# Minibinder design against an Arthrobacter HPt domain-containing protein

Target sequence: MTVTMLPLVCTATLHSLEESLDGEQALCRSFVCRYVDMWPQRFNRICDAVTTGQKDDAMDAALSLRSSSMMVGAARLGELATDLIRSLEGGCPGAAAKTLPALQLCGNQTAYHLKTSYVNAA

Starting binder sequence: DEDEDDDDDDRRRKLRIIKKFLKQFKKEYYERSGFDPDIKERLRRVIKDILEFFLPDDEADKVLKLILN

Predicted structure:
Amino acid sequence: MTVTMLPLVCTATLHSLEESLDGEQALCRSFVCRYVDMWPQRFNRICDAVTTGQKDDAMDAALSLRSSSMMVGAARLGELATDLIRSLEGGCPGAAAKTLPALQLCGNQTAYHLKTSYVNAA
Amino acid sequence: DEDEDDDDDDRRRKLRIIKKFLKQFKKEYYERSGFDPDIKERLRRVIKDILEFFLPDDEADKVLKLILN
């Protein structure tokens, strides 16, 4: 499953998030900043659960990542989380592990983009 | 003005967003999980994980109890 057609960040989603926070851009940036700050720890948790065969923990972490990614408009990372979820549901742990390099790269790119282009772009 | 009333208002608005997503998330989680006798406890843990993306750990625990209990 390829996700290269999706943007790293869906700006329409970020705009909708701002509206849901009553147009409070600073609050929205704080919300997104927390997501960005949590990414490294959450990837490490996913990676550990996948590589040690902890399927339920890996599934829960992946579902959490996908939902959180949808909230902030991280469309590509969210789709990669969906691919990981499908790999875990298929019962092929080796397949799940093969998704991790792309997940890491996309998550790092997404976090950097959100930090520089949205959170810090006042 | 550094009082906690501003922080509480910010937290409540953030929770409004999170609760909106959690309503849809719960529906999809039940549809995805199939038969699982522990599904409610697993859902509780995943919702805590989602909350922790946006709230400190101790705050996430308090909010989780408020939302699910």

All structures and binding outcomes below are predictions from modelled interfaces, not measurements.

## Trial 1: F53L

Against the starting design, F53L likely lost on binding. In the binder's second helix, F53 had nestled among target Y35, M38, R42, L65 and S68. Leucine kept M38 and R42 and added a backbone hydrogen bond to target R34, but gave up the rest, suggesting that it underfilled the site in this pose. The starting design remained the current lead.

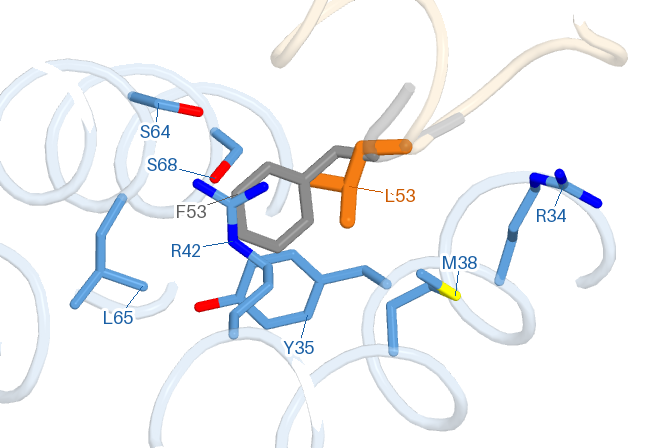
F53L beside target R34, Y35, M38, R42 and S68, with the old side chain gray, the new one orange and target residues blue. Dashes in these pictures mark polar contacts in a single prediction; the description keeps to bonds found in a majority of the models.

## Trial 2: I18V and Y29E

Together, I18V and Y29E were predicted to make the binder stick far less tightly. Within the first helix, V18 still met target F31, but E29 only grazed target L63, where tyrosine had rested. Binder F25 also left L63, and binder E28 lost its salt bridge to target R66. Trading a ring for a charge beside a leucine may have been costly, though neither swap was tested alone. Both were dropped.

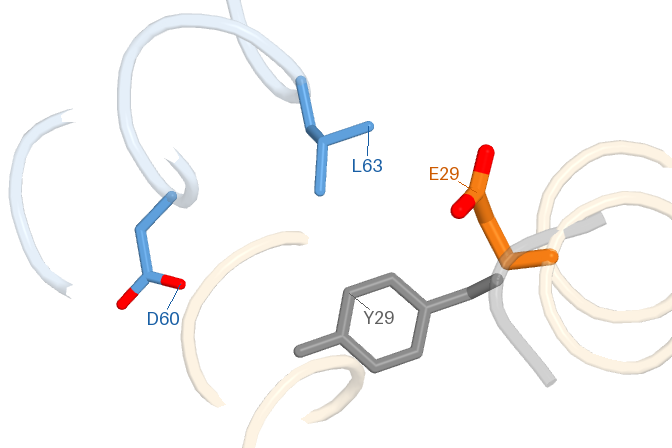
Y29E beside target D60 and L63.

## Trial 3: F21L and F53L

Carrying F21L and F53L, the binder improved in predicted binding over the current lead, and its pose shifted. First-helix F21 had lain against target M70 and M71, whereas leucine only brushed target L17, S20 and L21. Binder L53 settled against target F31, R34, Y35 and M38. Binder I18 replaced D10, R13 and K14 on target L27, and binder K20 formed a salt bridge with target D22.

Since F53L alone had lost, leucine at 53 apparently depended on F21L, perhaps through the new pose. Both swaps entered the current lead.

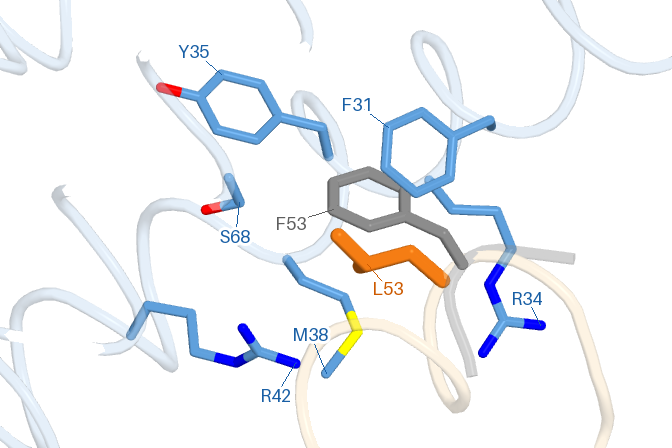
F53L near target F31, R34, Y35 and M38, with the old binder laid onto the new pose.

## Trial 4: I17R and F54Y

Predicted affinity with I17R and F54Y showed a steep decline from the current lead. First-helix I17 had touched target L21 and D22, while second-helix F54 covered target L21, L27 and F31. The variant could not be placed reliably, so its contacts were unknown. Adding a charge and a hydroxyl around this greasy patch plausibly disrupted it, but their effects could not be separated. Neither was kept.

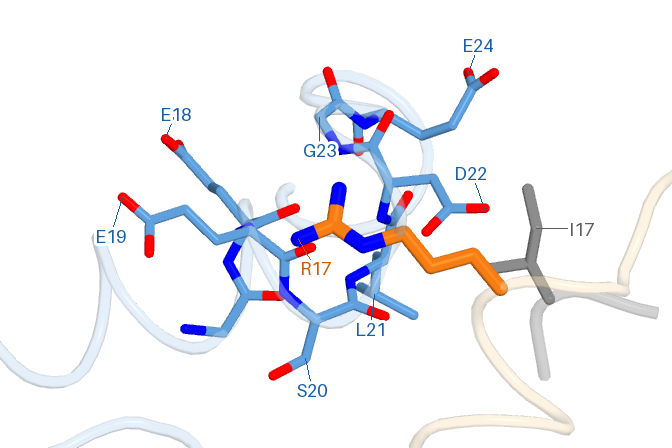
I17R near target S20, L21 and D22, with the variant laid onto the earlier pose.

## Trial 5: L15R and Q24K

The pair L15R and Q24K outperformed the current lead in predicted binding. Neither first-helix position held a lasting target contact before or after, although binder K14 regained target L27. Extra positive charge may have suited the acidic target loop containing D22 and E24, but the contacts offered no direct explanation. Both swaps were carried forward.

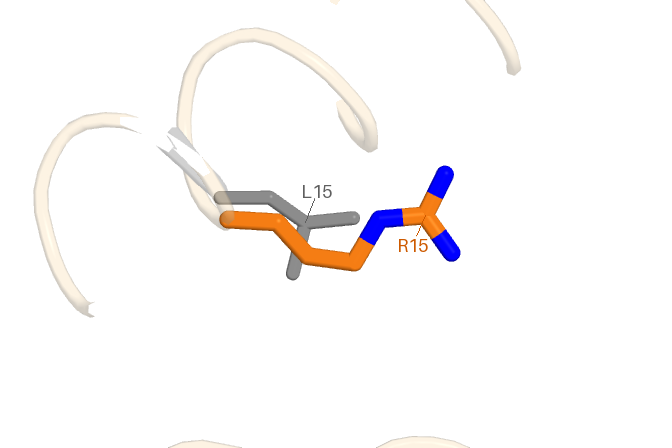
L15R, with no target residue close enough to draw.

## Trial 6: E52A and F54K

The affinity of the E52A and F54K variant was estimated to be far lower than the current lead's. These second-helix swaps removed the acid that paired with target R42 and the ring that covered target L21, L27 and F31. No dependable pose emerged. Lysine is a poor match for a nonpolar patch, but the missing salt bridge could also have mattered. The pair was discarded.

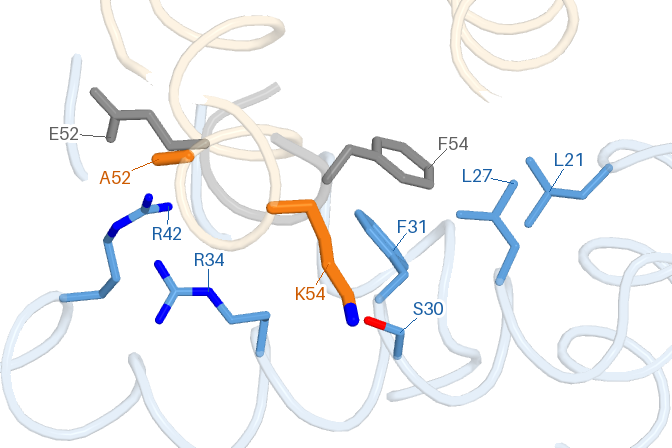
F54K and E52A near target L21, L27, F31 and R42, with the variant laid onto the earlier pose.

## Trial 7: D1N

Against the current lead, D1N likely tied on binding. Neither aspartate nor asparagine at the binder's N-terminus engaged the target steadily, and the swap was not kept.

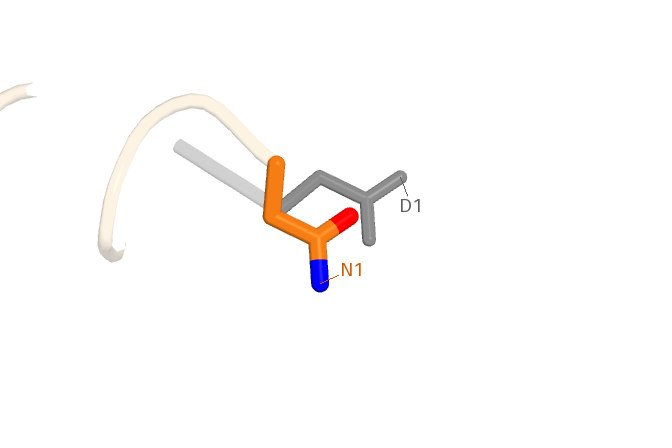
D1N, with no target residue within drawing range.

## Trial 8: R13K

R13K was predicted to leave the binder sticking about as before. Lysine preserved this first-helix position's salt bridge to target E24, so either positive side chain appeared to serve. R13 stayed.

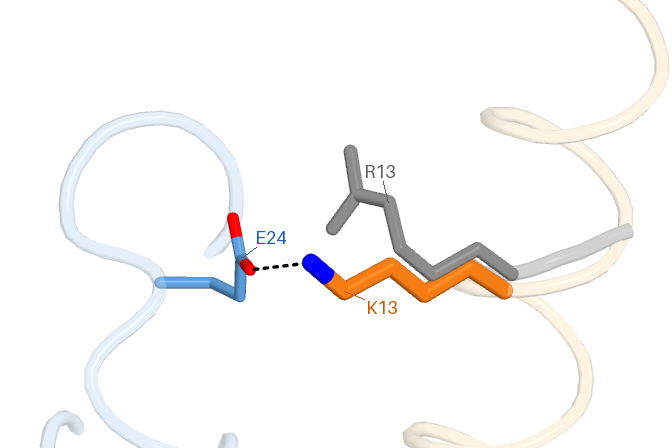
R13K beside target E24.

## Trial 9: E41R

With E41R, the binder improved on the current lead in modelled binding. The second-helix glutamate had no stable partner, whereas arginine formed a salt bridge with target D60. That pairing probably explained the gain, even though binder R45 came close to the like-charged target R45 and binder L21 eased off target M71. E41R joined the current lead.

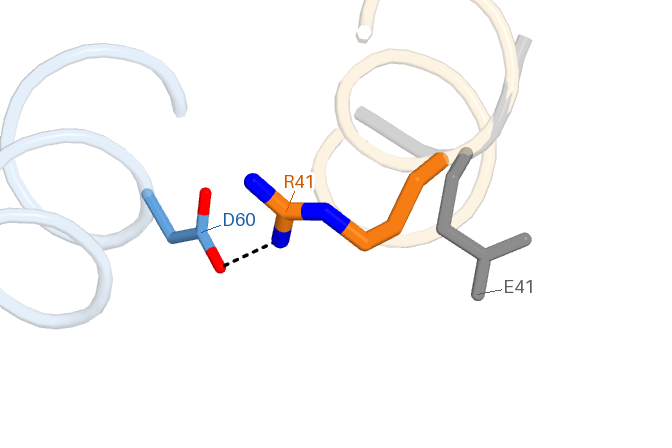
E41R beside target D60.

## Trial 10: R13H

Computed affinity with R13H showed no real departure from the current lead. Histidine replaced the first-helix salt bridge to target E24 with a hydrogen bond, suggesting that a polar partner was enough there. The swap was not adopted.

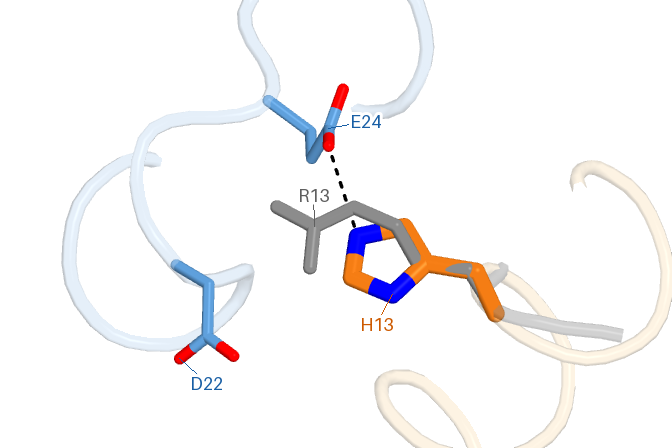
R13H beside target D22 and E24.

## Trial 11: D49S and E59N

The combination of D49S and E59N underperformed the current lead in predicted binding. Second-helix D49 had formed a salt bridge with target R45, a backbone hydrogen bond to target R42 and a hydrogen bond to target S64. Serine kept only the last, and binder E52 lost its links to target R34 and R42, although neighbouring binder residues picked up R34.

Position 59, in the third helix, had no regular target contact in either form, making D49S the likelier cause. Both swaps were dropped.

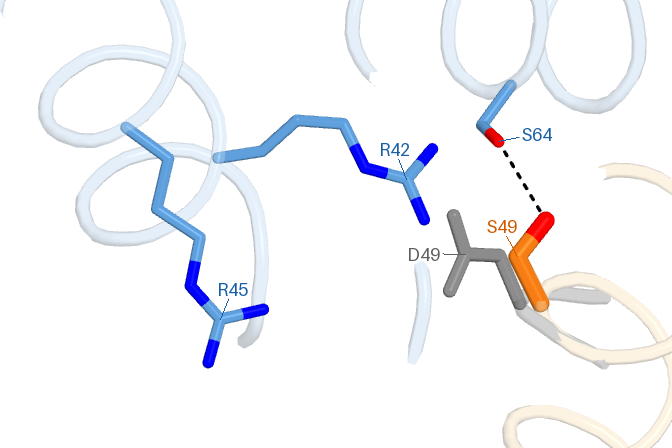
D49S beside target R42, R45 and S64.

## Trial 12: I18V and D58E

The I18V and D58E variant's affinity was estimated to be close to the current lead's. The shorter valine only skimmed target L27, while binder L21 regained target M71, and third-helix position 58 stayed out of the interface. This tolerance hinted that Y29E had driven the loss in trial 2, though the pose had since changed. Neither swap was kept.

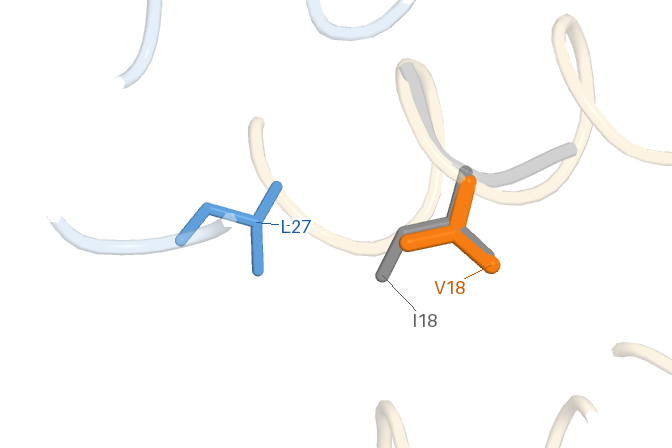
I18V beside target L27.

## Trial 13: D1N and R45E

Against the current lead, D1N with R45E likely tied on binding. In the second helix, glutamate removed the like-charge encounter with target R45 but gave up most of the contact with target D60, itself an acid. Those effects may have cancelled. The binder's N-terminus remained unengaged, and the current lead stood.

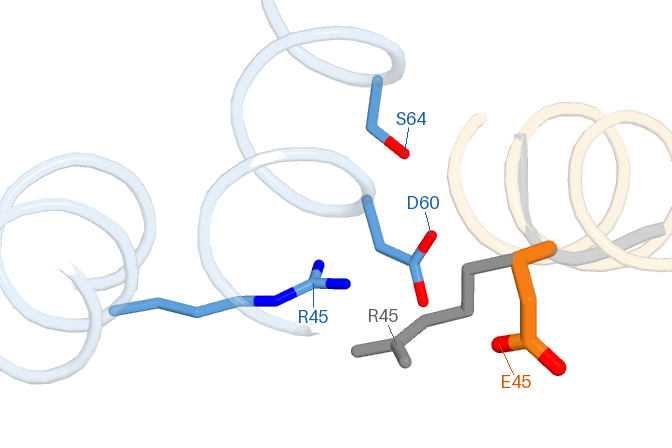
R45E beside target R45, D60 and S64.

## Trial 14: D9E

D9E was expected to leave the binder holding on much as before. It preserved the charge at an early first-helix position that had no persistent target contact either way. D9 stayed.

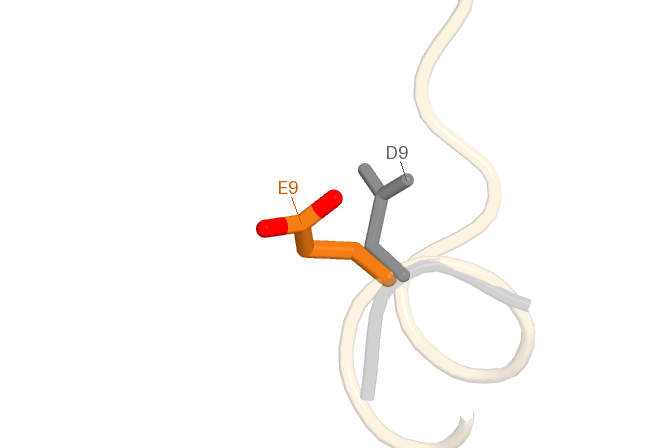
D9E, with no target residue near enough to show.

## Trial 15: L53V and F54W

Carrying L53V and F54W, the binder was severely impaired in predicted binding relative to the current lead. At the end of the second helix, valine lost target Y35, while tryptophan kept target L21, L27 and F31 and added a hydrogen bond to the L27 backbone. Binder E52 lost target R34 and R42, and binder D49 no longer leaned on that R42. Shrinking one residue and enlarging its neighbour may have unseated these polar contacts. Both swaps were rejected.

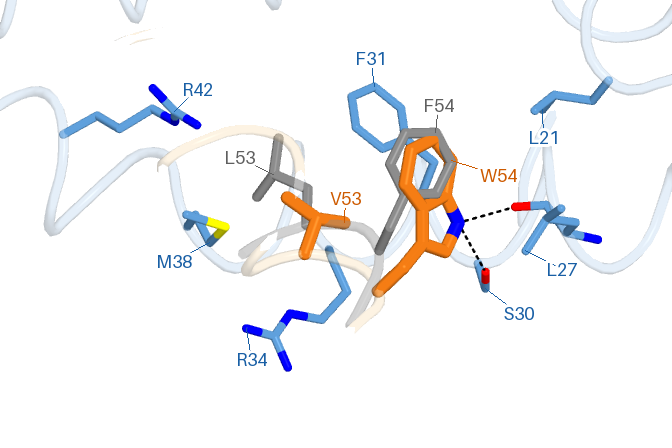
L53V and F54W among target L21, L27, F31, R34 and M38.

## Trial 16: K14E and D49I

Predicted affinity with K14E and D49I fell far below the current lead's. First-helix E14 still touched target L27, but I49 merely rested on target S64, without aspartate's hydrogen bonds or salt bridge. Binder E52 again lost target R34 and R42. As in trial 11, this suggested a need for an acid at 49, although the charge reversal at 14 may have contributed. Neither swap was retained.

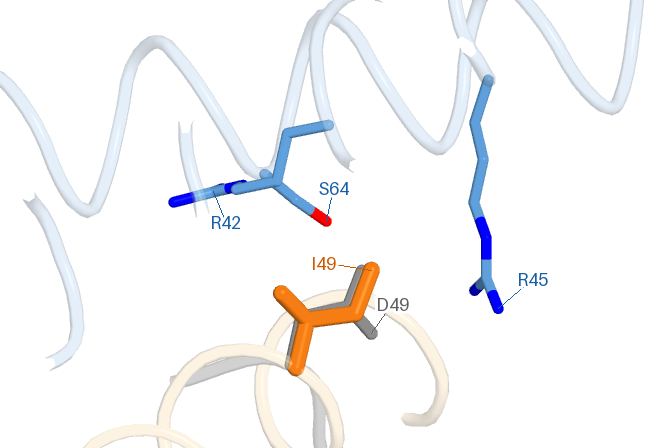
D49I beside target R42, R45 and S64.

## Trial 17: D1N

Tried alone again, now alongside the inherited E41R, D1N matched the current lead in predicted binding. The terminal residue still found no steady partner on the target, and D1 stayed.

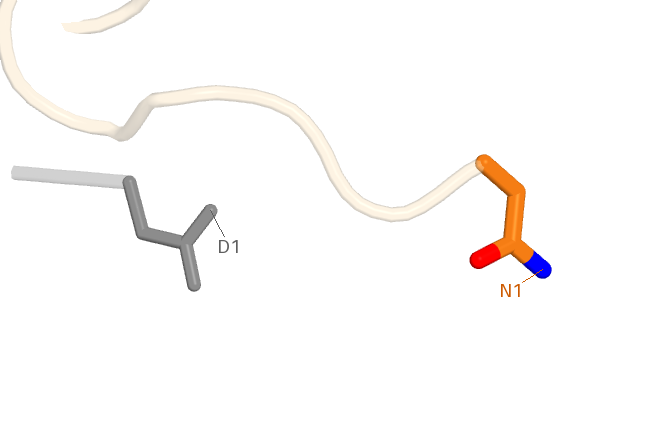
D1N with the old binder laid onto the new pose and no target residue close enough to draw.

## Trial 18: R42H and R45P

The R42H and R45P variant's affinity was estimated to be much lower than the current lead's. Binder H42 kept arginine's contact with target L63, while position 45 moved from target D60 to S64. The pose shifted: binder F25 and V46 reached target M71, but binder I18 left target L27, V46 left target L63, and D49 lost its backbone bond to target R42.

Proline lacks the backbone NH that a helix relies on and may have distorted the second helix, though it was not tested alone. Both swaps were dropped.

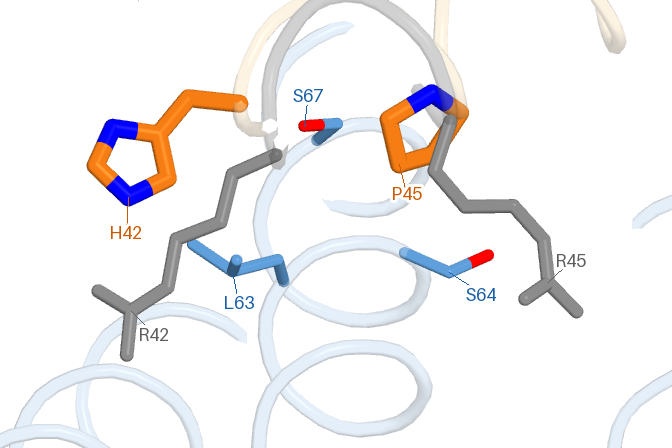
R45P and R42H near target L63, S64 and S67, with the old binder laid onto the new pose.

## Trial 19: L21M and R45A

Against the current lead, L21M with R45A likely tied on binding. First-helix methionine sat more fully against target S20, L21 and M71 than leucine had. Second-helix alanine kept target D60 and removed the positive charge near target R45. The contacts did not explain why these seemingly helpful changes brought no gain. Neither was adopted.

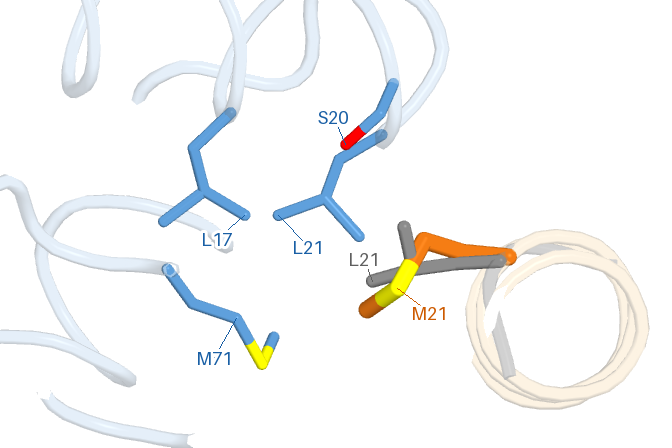
L21M beside target L17, S20, L21 and M71.

## Final design: L15R, F21L, Q24K, E41R and F53L

The best design came from trial 9 and combined the swaps of trials 3, 5 and 9. It was predicted to bind far better than the start, with a confidently modelled interface.

Final binder sequence: DEDEDDDDDDRRRKRRIIKKLLKKFKKEYYERSGFDPDIKRRLRRVIKDILELFLPDDEADKVLKLILN

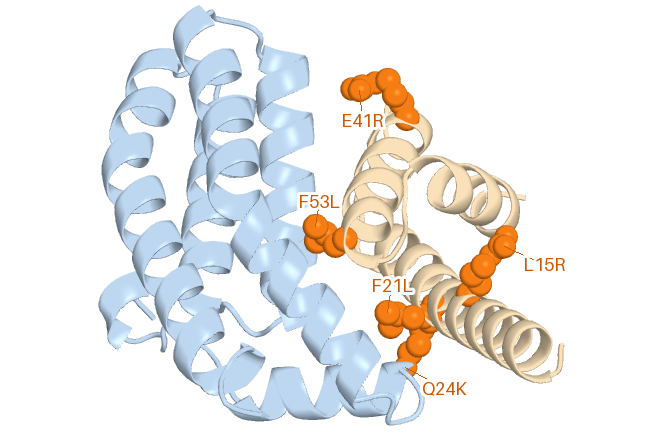
The whole final complex, with the target pale blue, the binder pale orange and side chains that differ from the start as orange spheres.

## What the predictions favored

The predictions favored nonpolar side chains over target L21, L27, F31, Y35, M38 and M71, supplied by binder I50, L53 and F54 with support from I17 and I18. Leucine at 53 was favored only alongside F21L, in the shifted pose. Every variant replacing F54 fared far worse, although each carried a second swap.

Around that core, they favored complementary charges: binder acids D49 and E52 facing target R45 and R42, and binder R41 facing target D60. Binder K20 paired with target D22 but was never varied. Binder position 13 accepted arginine, lysine or histidine opposite target E24, and the swaps at 1, 9 and 58 made little apparent difference.

The changes to avoid, all inferred from paired swaps, were charges at binder 17 or 54, resizing 53 and 54 together, removing the acid at 49, and proline at 45, a position that otherwise tolerated glutamate and alanine.